The target is a polymerase nucleotidyl transferase domain-containing protein, possibly a single domain of it.

Target sequence: MKTGKLNKEFEKEIKKINEQIKEKYEPDKIILFGSSARGMITENSDIDMLIIKDTDKKRNERFREVRALVRDLKRRIPFSPLVYTPAEIEKRVNLGDFFVKEILKEGKVLYER

Starting nanobody, numbered sequentially along the chain: QVQLVESGGGLVQAGGSLRLSCAASGRTSGIIIMGWFRQAPGKERESVAAIFRVVGGTHYADSVKGRFTISRDNSKNTVYLQMNSLKPEDTAVYYCAAIDILRGKANLEYNYWGQGTQVTVSS

All structures and binding outcomes here are predictions from modeling, not measurements.

Grafting Gly104Lys onto the template, which is the best design so far and initially the starting nanobody, is predicted to loosen its grip greatly. In the template, the backbone of Gly104 in CDR3 hydrogen-bonds to target Lys29 and Glu112. The mutant cannot be placed reliably on the target, so its contacts are unknown. This close approach may leave no room for a side chain, or may need a backbone shape that glycine adopts most easily.

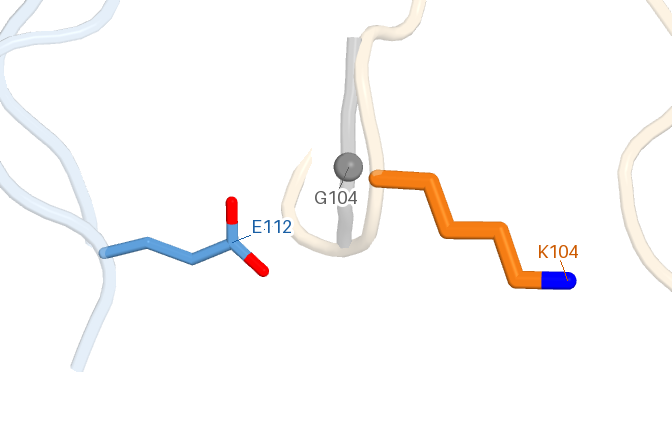
Gly104Lys near Glu112, with the old residue in gray, the new side chain in orange and target residues in blue. Dashes in these pictures mark polar contacts in a single prediction; the text counts only contacts that most of the models share.

The predicted binding outcome for Arg27Asp, relative to the template, is a loss. Arg27 in CDR1 only grazes target Arg113, whereas the aspartate forms a salt bridge with it. Replacing a like charge with an opposite one would ordinarily help, so the contacts do not explain this result.

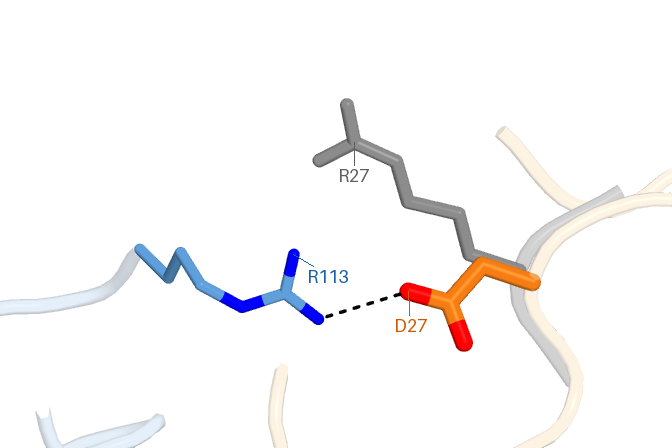
Arg27Asp with target Arg113.

The Arg53Gln mutant is expected to bind about as strongly as the template. This CDR2 position hydrogen-bonds to target Glu90 through its backbone, and glutamine keeps that bond, which suggests that the positive charge is dispensable. Nearby, binder Val54 gains packing against target Ala87, while binder Val55 loses its packing against Glu90. The template is retained.

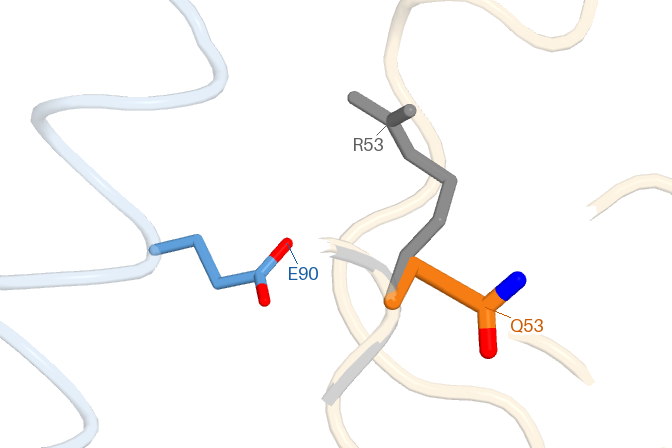
Arg53Gln with target Glu90.

With Ile31Thr, the modeled association with the target seems to hold. Ile31 in CDR1 makes only marginal contact with target Glu90, and the smaller, more polar threonine makes no persistent contact at all. The isoleucine appears to contribute little, and the mutation is not carried forward.

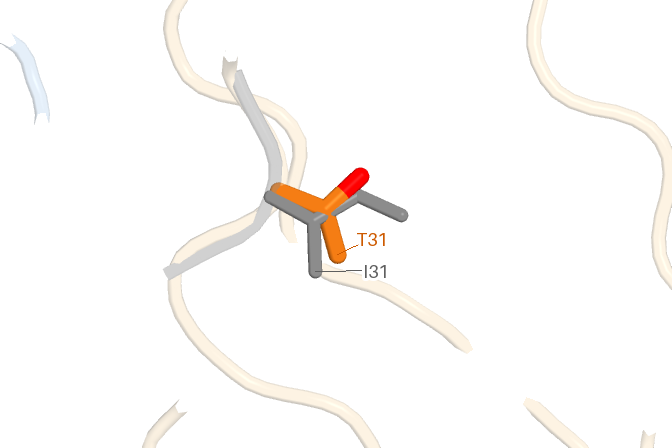
Ile31Thr, with no target residue close enough to be drawn.

The predicted effect of Ser29Arg on binding is neutral. Ser29 in CDR1 just brushes target Pro86. Arginine forms a salt bridge with target Asp28 but also brings its charge close to target Arg113, and binder Val55 stops packing against Glu90. Attraction and repulsion may roughly cancel on this patch of mixed charge. The template keeps its serine.

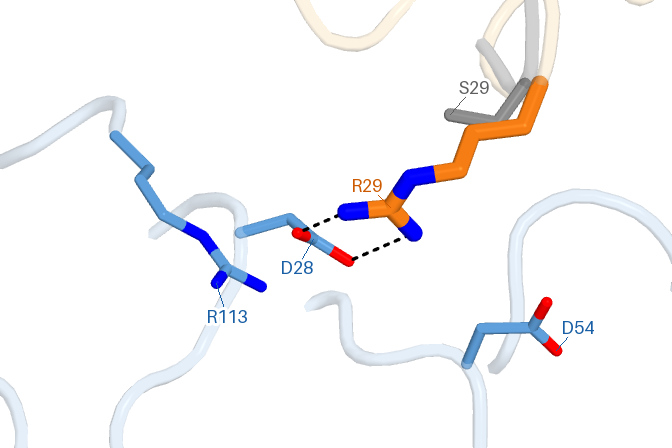
Ser29Arg with target Asp28, Asp54 and Arg113.

All told, the Arg53Trp mutant is predicted to bind much as the template does, and it is not adopted. The backbone hydrogen bond to target Glu90 persists, and the large ring adds no contact. Since charged, polar and aromatic side chains perform alike here, position 53 appears to contribute mainly through its backbone.

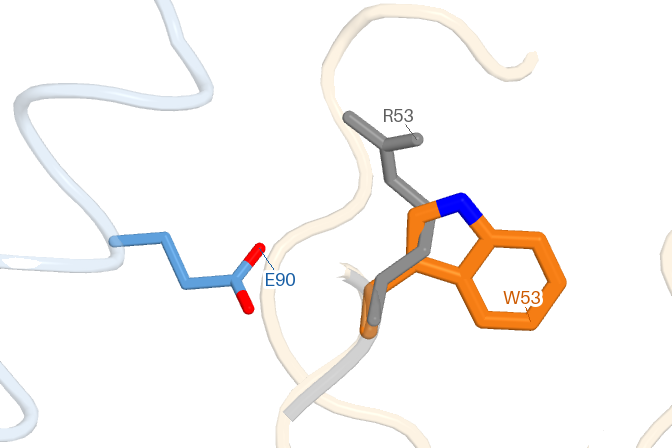
Arg53Trp with target Glu90.

Introducing Ile32Val into the template loosens its predicted grip on the target. Both side chains at this CDR1 position pack against target Glu90, so no lost contact accounts for the decline. Valine is one carbon shorter and may fill the space against the helix bearing Glu90 less completely.

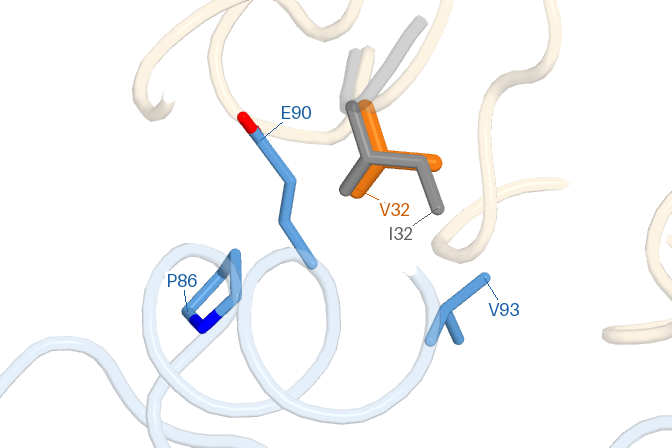
Ile32Val with target Pro86, Glu90 and Val93.

For Gly56Asp, the computed binding outcome against the template is a loss. Gly56 in CDR2 has no lasting contact with the target, and aspartate only skims target Asn94. The contacts offer no clear cause. Possibly the loop needs the flexibility of glycine, or the added negative charge is unfavorable in a loop that binds the acidic Glu90.

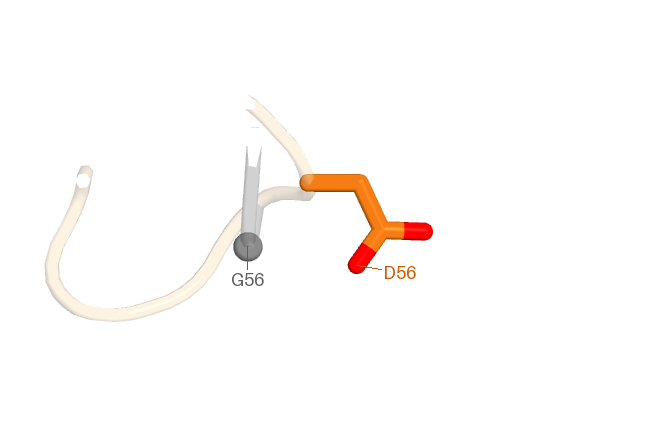
Gly56Asp, with no target residue near enough to be shown.

The Gly104Tyr mutant is expected to bind far less strongly than the template. As with lysine, modeling yields no dependable complex, so the fate of the backbone hydrogen bonds to target Lys29 and Glu112 is unknown. Two chemically different large side chains give the same result, which points to limited space or backbone geometry more than to charge.

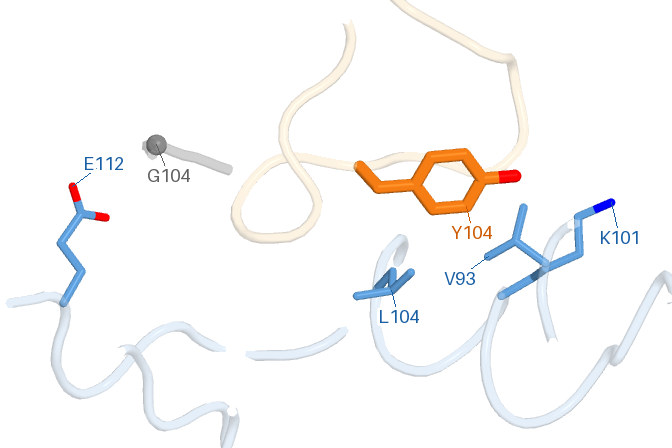
Gly104Tyr laid onto the template's pose, with target Val93, Lys101, Leu104 and Glu112.

With Ser29Leu, the predicted association with the target improves. Where serine hardly reaches target Pro86, leucine packs against both Pro86 and target Asp54, although binder Ile101 gives up its own contact with the proline. A nonpolar side chain suits the proline ring and can extend the interface without the repulsion that arginine probably meets from target Arg113. This mutant becomes the template.

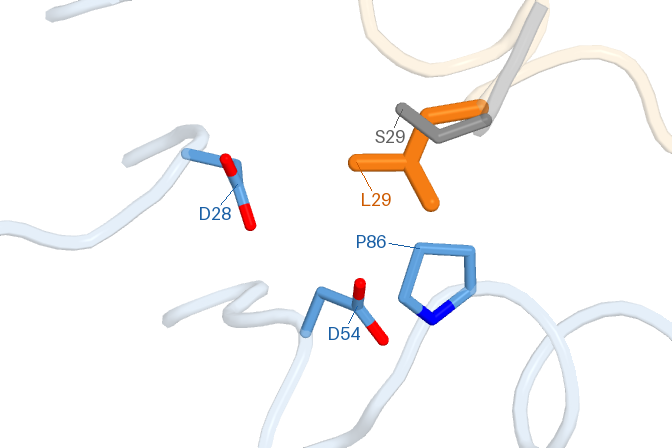
Ser29Leu with target Asp28, Asp54 and Pro86.

The effect of Phe52Gly on computed binding is strongly negative. Phe52 in CDR2 lies against target Glu90, Val93 and Asn94, which share one face of a helix. Glycine retains only a faint contact with Glu90. Binder Ile101 regains its packing against target Pro86, but this apparently cannot make up for removing the ring that covers the helix.

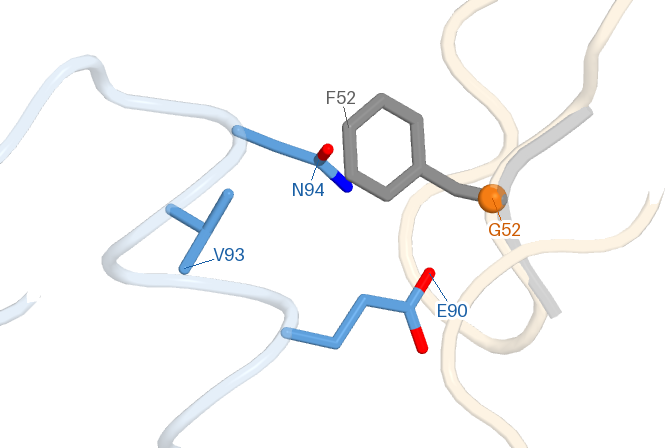
Phe52Gly with target Glu90, Val93 and Asn94.

Overall, the Val54His mutant is predicted to bind much more weakly than the template. Val54 in CDR2 packs against target Glu90 and hydrogen-bonds to it through the backbone. Histidine keeps both interactions, adds another hydrogen bond to Glu90 and packs against target Ala87, while binder Val55 loses its packing against Glu90. The contacts alone do not explain so large a drop, though the bulkier, polar ring may disturb how the loop sits around the glutamate.

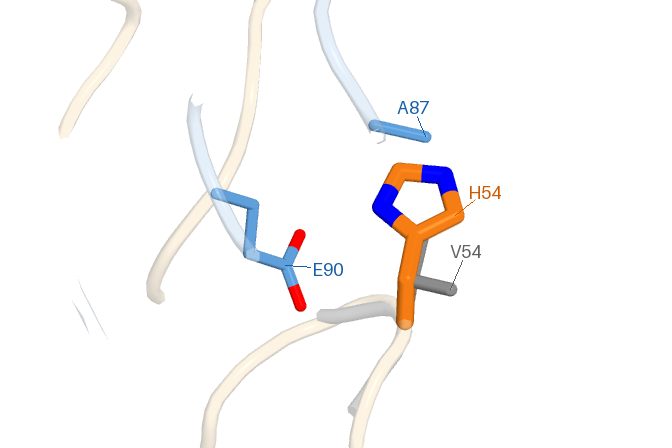
Val54His with target Ala87 and Glu90.

Grafting Ile31Lys onto the template sharply loosens its predicted grip. The isoleucine has only a glancing contact with target Glu90, yet the mutant cannot be positioned on the target with confidence. Because threonine was tolerated here, losing the isoleucine is an unlikely cause. The length or charge of lysine more plausibly interferes with the fit of CDR1.

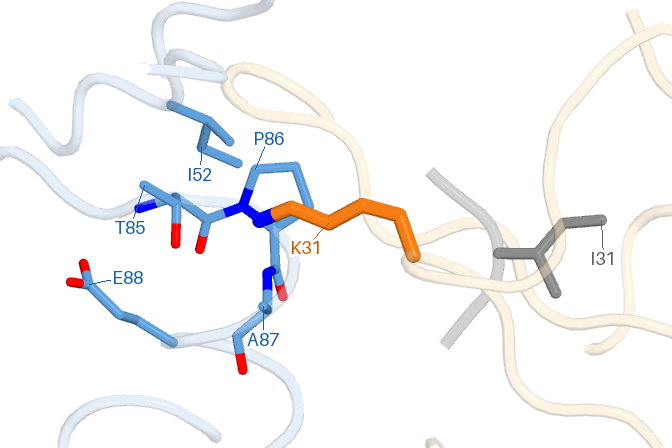
Ile31Lys laid onto the template's pose, with target Ile52, Thr85, Pro86, Ala87 and Glu88.

The predicted binding outcome for Arg27Asp, now on the template carrying Leu29, is a wash. Aspartate again replaces a slight contact with target Arg113 by a salt bridge, and this time binder Asn107 gains a backbone-to-backbone hydrogen bond with target Leu104. The mutation brings no benefit on either template, perhaps because an ion pair at the edge of an interface gains little over contact with water. Arg27 stays.

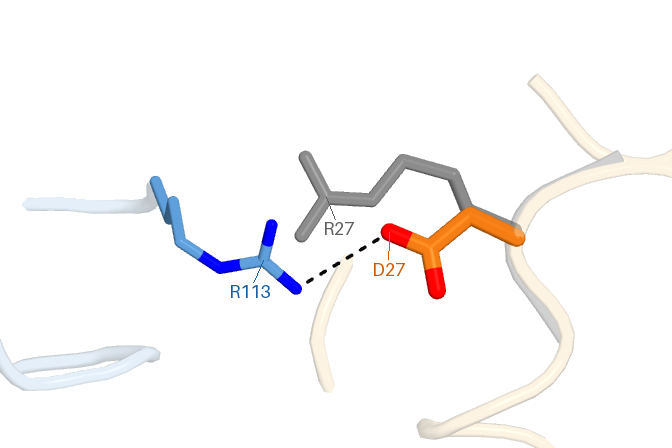
Arg27Asp on the Leu29 template, with target Arg113.

The Phe52Trp mutant is expected to bind more strongly than the template. Tryptophan packs against the same target residues as phenylalanine, namely Glu90, Val93 and Asn94. Its larger ring system probably covers this helix face more fully, a reading consistent with the steep decline for glycine. The mutation joins Ser29Leu in the template.

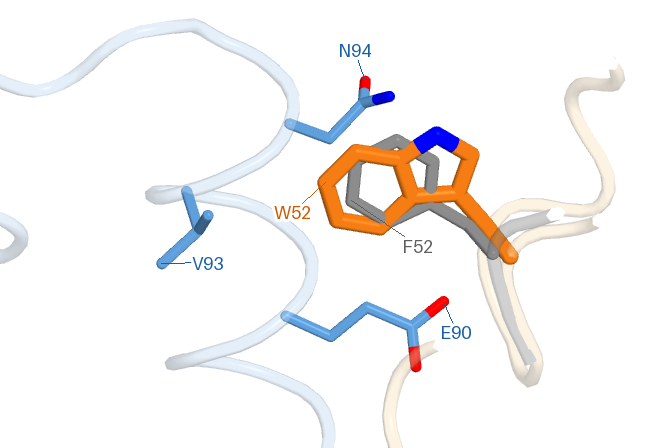
Phe52Trp with target Glu90, Val93 and Asn94.

With Leu102Phe, the modeled association with the target deteriorates markedly. Leu102 in CDR3 packs against the target strand residues Asp28, Lys29 and Ile52. Phenylalanine keeps these contacts, reaches target Pro86 and adds a backbone hydrogen bond to Lys29. Binder Arg27 also packs against target Arg113 and hydrogen-bonds to its backbone. These additions do not explain the loss, but the rigid ring may strain a site that fits leucine. The mutation is discarded.

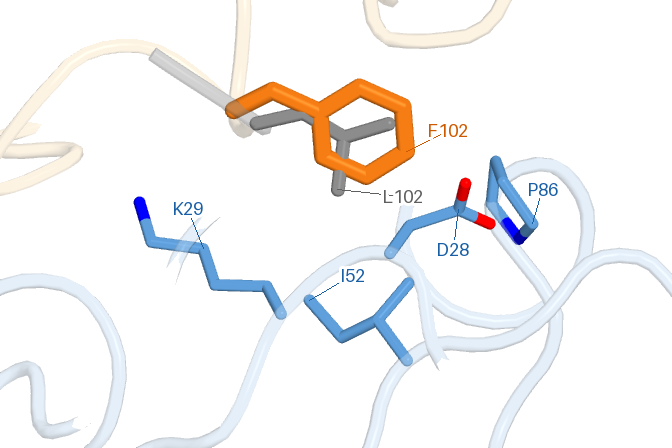
Leu102Phe with target Asp28, Lys29, Ile52 and Pro86.

The best design is Ser29Leu + Phe52Trp, which has a confidently modeled interface and is predicted to bind far more strongly than the starting nanobody.

Final sequence: QVQLVESGGGLVQAGGSLRLSCAASGRTLGIIIMGWFRQAPGKERESVAAIWRVVGGTHYADSVKGRFTISRDNSKNTVYLQMNSLKPEDTAVYYCAAIDILRGKANLEYNYWGQGTQVTVSS

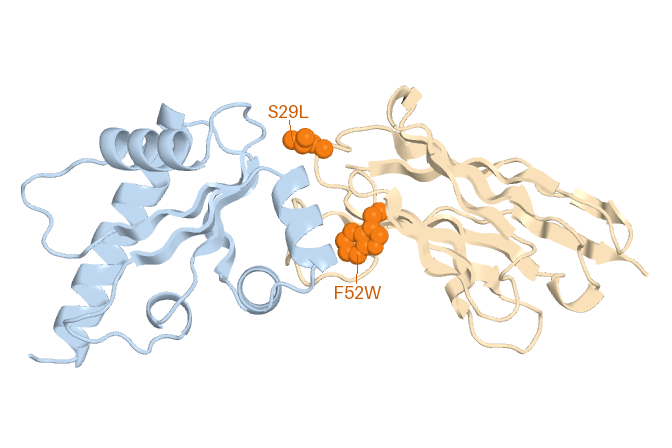
The whole final complex, with the target in pale blue, the binder in pale orange and the side chains that differ from the start as orange spheres.

The predictions favor a binder that covers the target helix from Pro86 to Asn94 with nonpolar side chains and surrounds Glu90 with backbone hydrogen bonds, supplied here by binder residues 53 to 55. Binder position 52 does best with a large aromatic side chain, tryptophan more than phenylalanine, against target Glu90, Val93 and Asn94. Leucine suits binder position 29, against target Asp54 and Pro86. Isoleucine is preferred to valine at binder position 32, and valine to histidine at 54, while 53 accepts varied side chains.

In CDR3, the predictions favor leucine at 102, against target Asp28, Lys29 and Ile52, and glycine at 104, whose backbone bonds to target Lys29 and Glu112. Binder Val55, Ile101, Ala106 and Leu108 also pack against the target, but their preferences are untested.

The modeled results argue against large side chains at binder position 104, phenylalanine at 102, histidine at 54, lysine at 31, aspartate at 56 and removal of the ring at 52. New salt bridges to target Asp28 or Arg113 bring no predicted gain. What the predictions reward is fuller packing at positions 29 and 52, with the closely fitted residues of CDR2 and CDR3 otherwise left in place.